# Fitting a minibinder to a Sphingobium NTF2 family protein

The site on this nuclear transport factor 2 family protein from Sphingobium posed a mixed chemical problem. Hydrophobic side chains sat beside charged ones on a helix, and among histidines and tyrosines on the strands. A binder had to cover the greasy surface without leaving buried polar groups unpaired.

Target sequence: MNSESSLQEMIDERLITKVLSRYWRGVDRCDVDLIMSAFHSDAIDHHAGHDRLAHDFAKAAVERMPLVAPGGTQHHVTNISIEVDGDTAWCEAYYHAIHNAGAQLNQMFGRYVHRFERREGEWKIAERWAVLDFTHTGPRTPFGSENNPATLRGQADKTDISYQRFS

Starting minibinder, 89 residues: MSFSKRAKKLIKLMFADDEDQDLESAKEQIKELKENSNFLSDEDVNIMLDFLEFLYDTGDFDDDDDDDDDDFDEDDLQRIIAIFSWLVV

A model of the two together, with the target as the first chain:
């Protein structure tokens, strides 16, 4: 392995990591186009024993997310393992999904296991398995500052400040 | 939106592709969730089935009435919401 091969591997891993970030940001903002942009158009998603086009999963997810989590979501991604082999890459990413159901906080712990493919210069997910390891559910007791109108609150849509390029 | 209203909408979305939904068809789809997921317990399935029957018995399933009171167990409604969180994650 030479310095040029190592640099390319680092570049590929960074690009794959950006695809993962795009997906999870899309979920937290119910941005269906951003979610779909993480997947090749023929990608298959395996969720809860169902196999479907990942783009169809994306549409279903943004429809359901405001119902399961009207207070918003956070999806934290850690322990990312990537193995690049030419135009194919294998990726495991741990997730901690936090769904604010109002009076209840629903948390899911698991992993996504992916086959990535580079096509026409772009890395995207070609196939994904959602793995649920364990969960926790319990009451949510927010501090009153969540109701302070001066507090900039996150939005689960494109009005969130992360879509602005302020100066 | 209350837990009851959100749980009702989630269950209705589960049947969105079936024009002539009836109680038996809905029950079969819920039972298939357990067979396909490996992490839903019999209790999870029974809670969802109980809520489905509650909606049919009260005539609420086809109605937009948002004034549902708390006749259905609040803890069970919260569990239904959590199950749907698991399914969409």
């Amino acid at each position: 392995m030479n310095s040029e091969s190592s640099l390319q591997e680092m570049i590929d891993e960074r690009l794959i990591t950006k695809v993962l970030s795009r997906y999870w940001r899309g979920v937290d903002r119910c941005d269906v186009d951003l979610i779909m942009s993480a997947f090749h158009s023929d990608a298959i998603d395996h969720h809860a024993g169902h196999d479907r086009l990942a783009h169809d999963f994306a549409k279903a997810a943004v429809e359901r997310m405001p119902l399961v989590a009207p207070g918003g979501t956070q999806h934290h991604v850690t322990n990312i393992s990537i193995e690049v082999d030419g135009d194919t890459a294998w990726c495991e990413a741990y997730y901690h999904a936090i769904h604010n159901a109002g009076a209840q906080l629903n948390q899911m712990f698991g992993r996504y296991v992916h086959r990535f493919e580079r096509r026409e210069g772009e890395w995207k997910i070609a196939e994904r398995w959602a793995v649920l390891d364990f969960t926790h559910t319990g009451p949510r007791t927010p501090f009153g500052s969540e109701n302070n109108p001066a507090t900039l609150r996150g939005q689960a849509d494109k009005t969130d400040i992360s879509y602005q390029r302020f100066s | 939106m209350s837990f009851s209203k959100r749980a009702k909408k989630l269950i209705k979305l589960m049947f969105a592709d079936d024009e002539d939904q009836d109680l038996e068809s809905a029950k079969e789809q819920i039972k298939e969730l357990k067979e396909n997921s490996n992490f839903l317990s019999d209790e999870d399935v029974n809670i969802m089935l109980d809520f489905l029957e509650f909606l049919y018995d009260t005539g609420d399933f086809d109605d937009d009435d948002d004034d549902d009171d708390d006749d259905f167990d609040e803890d069970d409604l919260q569990r239904i919401i959590a199950i749907f969180s698991w399914l969409v994650v």

All structures and binding outcomes were computed, and none was checked by experiment.

At the start, binder helix 1 lay along target E63, R64, L67 and V68, while helix 4 and the terminal V89 reached the strands around target H99 and M108. Each mutant was built on, and compared with, the best design so far, called the reference.

## F3Y, R6H and L10F

Here F3Y, R6H and L10F sharply lowered predicted binding. In helix 1, R6 had hydrogen-bonded to the backbone of target L67 and A101, L10 had rested on target R64, L67 and V68, and F3 had been peripheral. The mutant could not be placed reliably, so lost reach at position 6 and crowding at position 10 remained guesses.

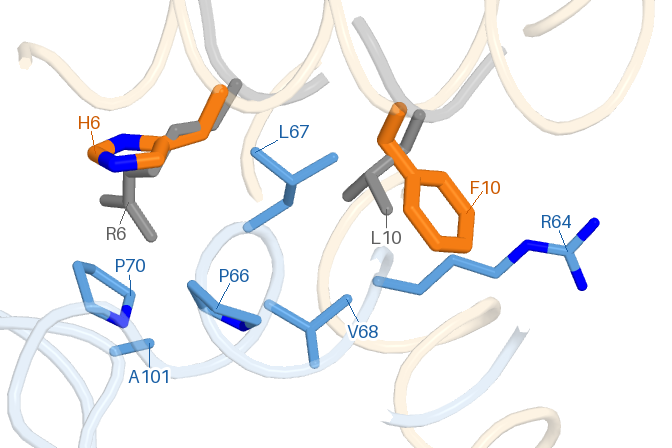
R6H and L10F near target R64, L67, V68 and A101, with old side chains gray, new ones orange and target residues blue. Dashes in these pictures mark polar contacts in a single prediction; the discussion ignores those that don't recur across predictions.

## F3M

F3M gave a binder predicted to bind more strongly, and it became the reference. F3 had only grazed target A101, A103 and Q104, and methionine made no lasting contact, so the contacts did not explain the gain.

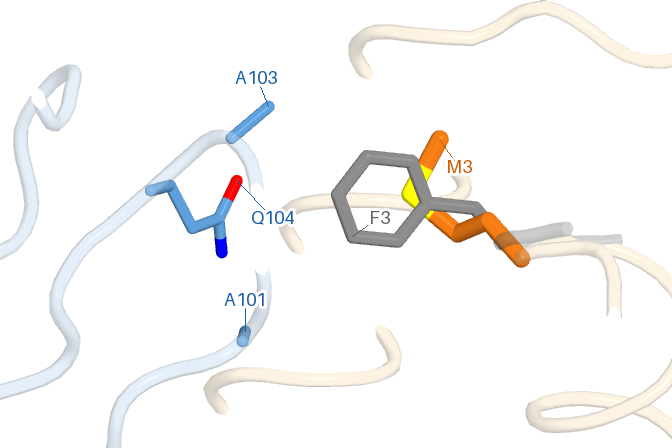
F3M near target A101, A103 and Q104.

## M1V and L13F

Once M1V and L13F were made, the modelled interaction was undermined. The binder's first residue lost a faint contact with target L67. In helix 1, F13 lay against target R64 and L67, without leucine's packing on E63 or its backbone hydrogen bond to R64. The ring may have fitted poorly, though its effect was not isolated.

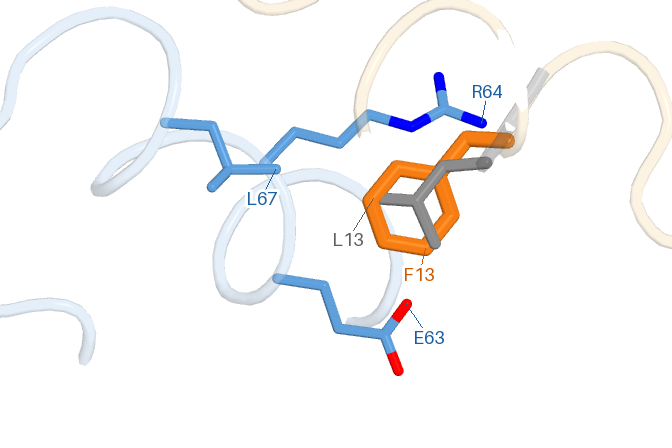
L13F beside target E63, R64 and L67.

## M14Y, A82S and V89M

The outcome for M14Y, A82S and V89M was a binder predicted to be looser than the reference. Y14 settled against target R64, S82 stayed marginal, and M89 reached target A97 but lost the backbone hydrogen bond to H47. Despite gains elsewhere, binder L10 and I81 came off target R64 and V68, respectively, suggesting that added bulk had shifted the fit.

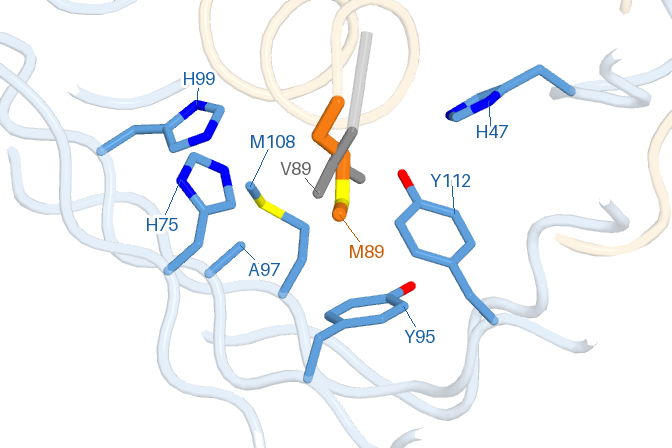
V89M among target H47, Y95, A97, M108 and Y112.

## M14E and W86I

With M14E and W86I, the binder was expected to grip more tightly, and both were carried forward. In helix 1, M14 had merely brushed target R64, whereas E14 formed a salt bridge with it and a hydrogen bond to target H50. In helix 4, I86 kept tryptophan's contacts with target L132 and T135 but not M108. Binder L33 also met target H50. Charge pairing was a plausible cause, but the smaller residue at 86 could have contributed.

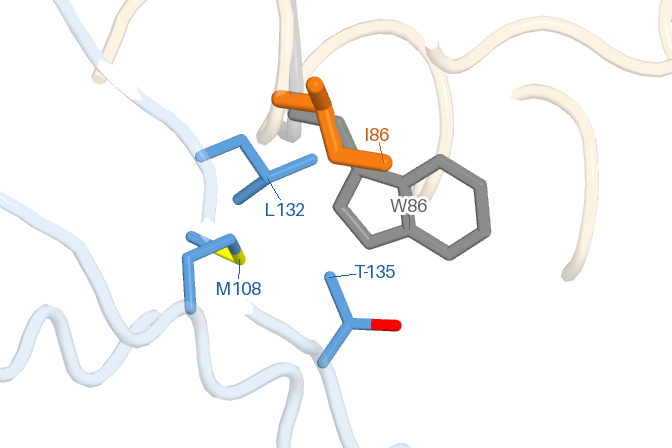
W86I beside target M108, L132 and T135.

## Q78N and V89T

In terms of predicted binding, Q78N and V89T left the binder on par with the reference, which was retained. N78 still touched target Q104 but lost its backbone hydrogen bond. T89 gave up target A97 and added hydrogen bonds to target H99 and, through its backbone, H47. Gains and losses may have cancelled.

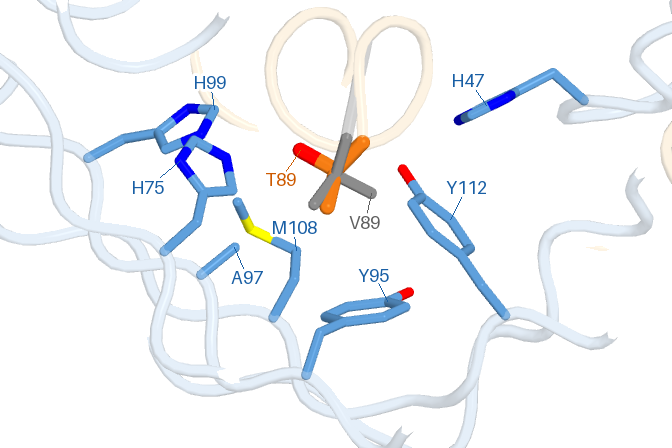
V89T among target H47, Y95, H99, M108 and Y112.

## E14K, F39Y and S85A

Here E14K, F39Y and S85A lowered computed binding. K14 lost the bonds to target H50 and R64, bringing a positive charge near the arginine. A85 kept target M108 but had no hydroxyl for H99. Loop residue Y39 covered target A48 and L132 as before, so the lost polar pairings seemed the likelier cause.

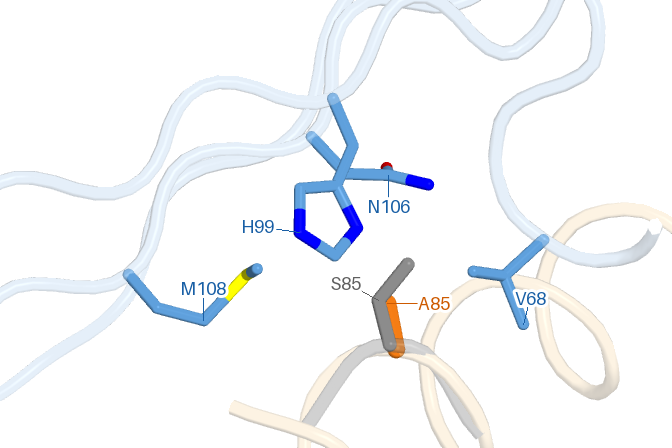
S85A near target H99, N106 and M108.

## F84P and S85F

The F84P and S85F mutant was predicted to bind far more weakly. Neither residue held a target contact, and the serine's bond to target H99 vanished. Binder E14 and L33 lost their links to target H50, and I86 left target L132, although V89 gained a backbone bond to target Y23. Proline may have distorted helix 4, and phenylalanine may have been too large for serine's place.

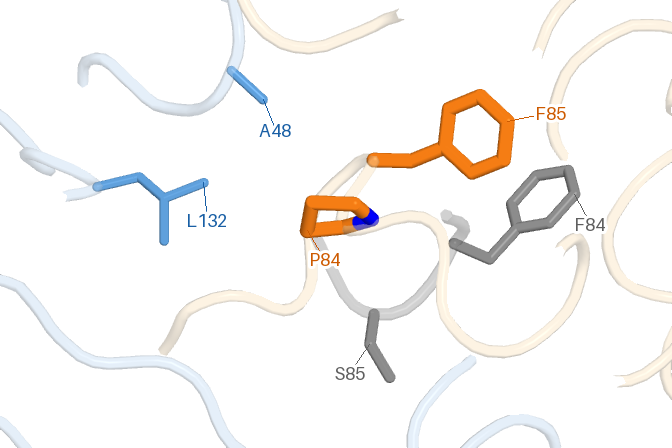
S85F and F84P, with the old binder overlaid on the new pose and target A48 and L132 drawn.

## L13A, E14M and L87A

Once L13A, E14M and L87A were made, the predicted interaction weakened. A13 lost target E63 and scarcely reached R64, while M14 gave up the bonds to target H50 and R64. Position 87 stayed marginal, which pointed to helix 1 as the probable source of the loss.

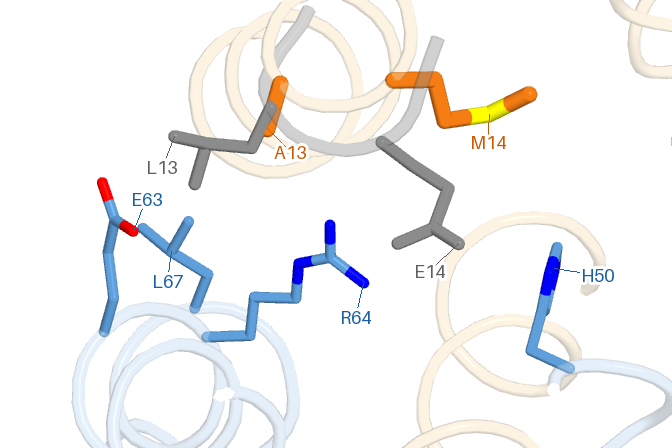
L13A and E14M near target H50, E63 and R64.

## L33F and F84Q

For L33F and F84Q, the prediction was a much looser binder. L33, in helix 2, had leaned on target H50, and F84 had only skimmed target V68. No trustworthy complex emerged to explain the result. F84 may have supported the binder's own fold, a role poorly suited to polar glutamine.

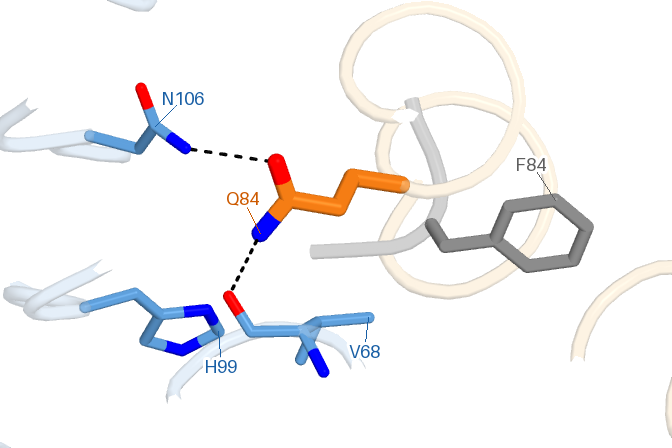
F84Q near target V68, H99 and N106.

## L23V and V88I

With L23V and V88I, the binder was expected to grip about as tightly as the reference, and neither was kept. Position 23, in helix 2, stayed off the target. I88 added target A61 to valine's contacts with R64 and M65, so the extra carbon appeared tolerated without clear benefit.

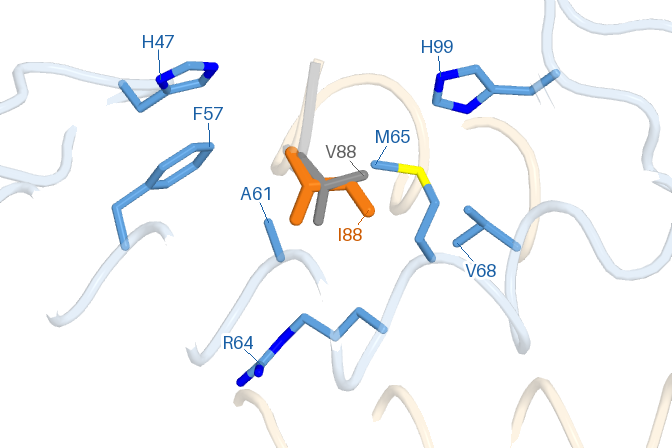
V88I beside target A61, R64 and M65.

## S85E

In terms of predicted binding, S85E made the binder far inferior to the reference. Glutamate kept the contacts with target H99 and M108, added a hydrogen bond to N106 and reached V68. However, binder Q78 and I86 lost their packing on target Q104 and T135, respectively. Burying a larger, charged group probably cost more than its new contacts returned.

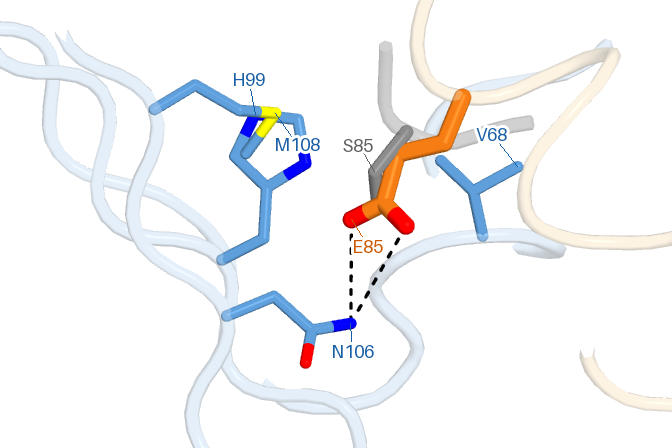
S85E among target V68, H99, N106 and M108.

## R6F, K9I and F39L

Here R6F, K9I and F39L reduced modelled binding. All three kept their packing partners, but F6 could not replace arginine's hydrogen bond to the backbone of target L67. Binder M1 and L33 also slipped from target L67 and H50, respectively. The missing bond was a plausible contributor.

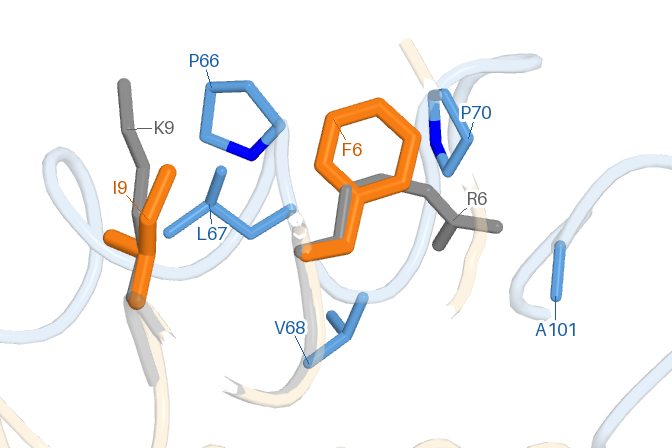
R6F and K9I beside target L67 and P70.

## L33Y, L87M and V88I

The L33Y, L87M and V88I mutant was predicted to bind more strongly and became the reference. Y33 stayed on target H50 and added a hydrogen bond to the backbone of target A48. M87 packed against that alanine, which leucine had hardly reached, while I88 kept target R64 and M65. Since V88I had appeared neutral alongside L23V, the gain more likely arose around target A48.

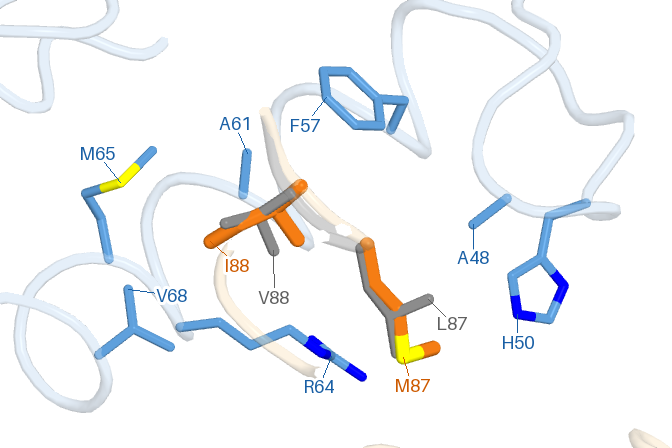
V88I and L87M near target A48, R64 and M65.

## V89T

Once V89T was made alone, the computed interaction was preserved, and the reference kept valine. Threonine retained the backbone bonds to target H47 and Y112, adding packing on A97 and a hydrogen bond to H99. That bond may only have repaid the cost of stripping water from the hydroxyl.

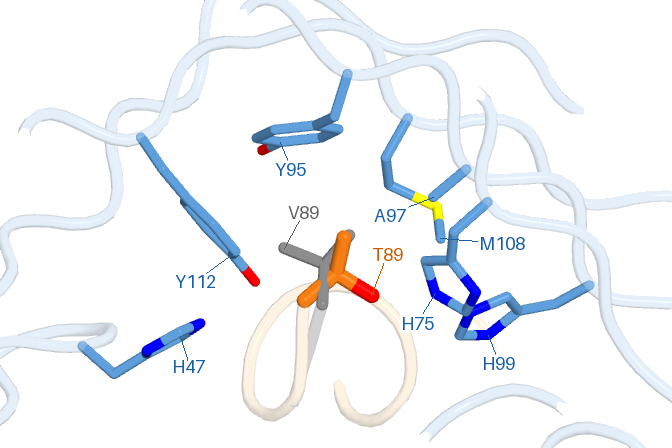
V89T among target H47, A97, H99 and Y112.

## L13I and F84Y

L13I and F84Y yielded a binder predicted to be looser than the reference. I13 kept target E63 but lost both its packing and its backbone bond with R64, perhaps because isoleucine branches closer to the backbone. Y84, like phenylalanine, only grazed target V68, though an effect within the binder remained possible.

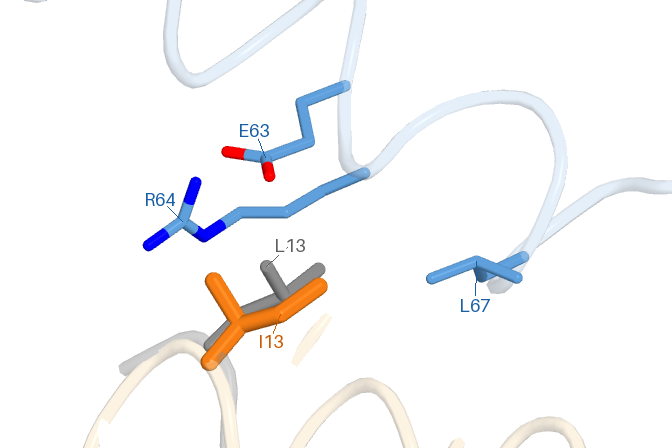
L13I beside target E63, R64 and L67.

## The resulting design

The best design carried F3M, M14E, L33Y, W86I, L87M and V88I. It was predicted to bind far better than the start, with a confidently modelled interface.

Final sequence: MSMSKRAKKLIKLEFADDEDQDLESAKEQIKEYKENSNFLSDEDVNIMLDFLEFLYDTGDFDDDDDDDDDDFDEDDLQRIIAIFSIMIV

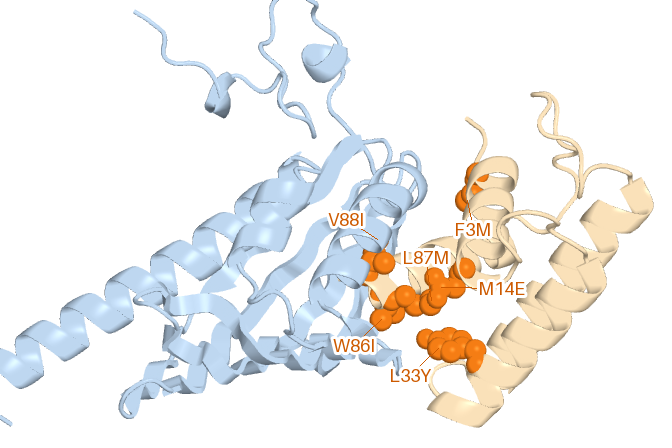
The final complex, with the target pale blue, the binder pale orange and side chains changed from the start as orange spheres.

## What the target wanted

On binder helix 1, the predictions favored arginine at 6 to bond with the backbone of target L67, leucines at 10 and 13 against the target helix, and glutamate at 14 for target H50 and R64. Around target A48, they favored a hydrogen-bonding tyrosine at binder position 33 together with a flexible methionine at 87.

On helix 4, they favored Q78 against target Q104 and a small, neutral serine at 85 for target H99, flanked by aliphatic residues at 81, 86 and 88. Valine or threonine suited position 89, whose backbone bonded to target H47 and Y112.

The clearest thing to avoid was glutamate at 85. Mutants that otherwise replaced binder R6, L13, E14, F84 or S85 also fared worse in the predictions, although always in combination with other mutations.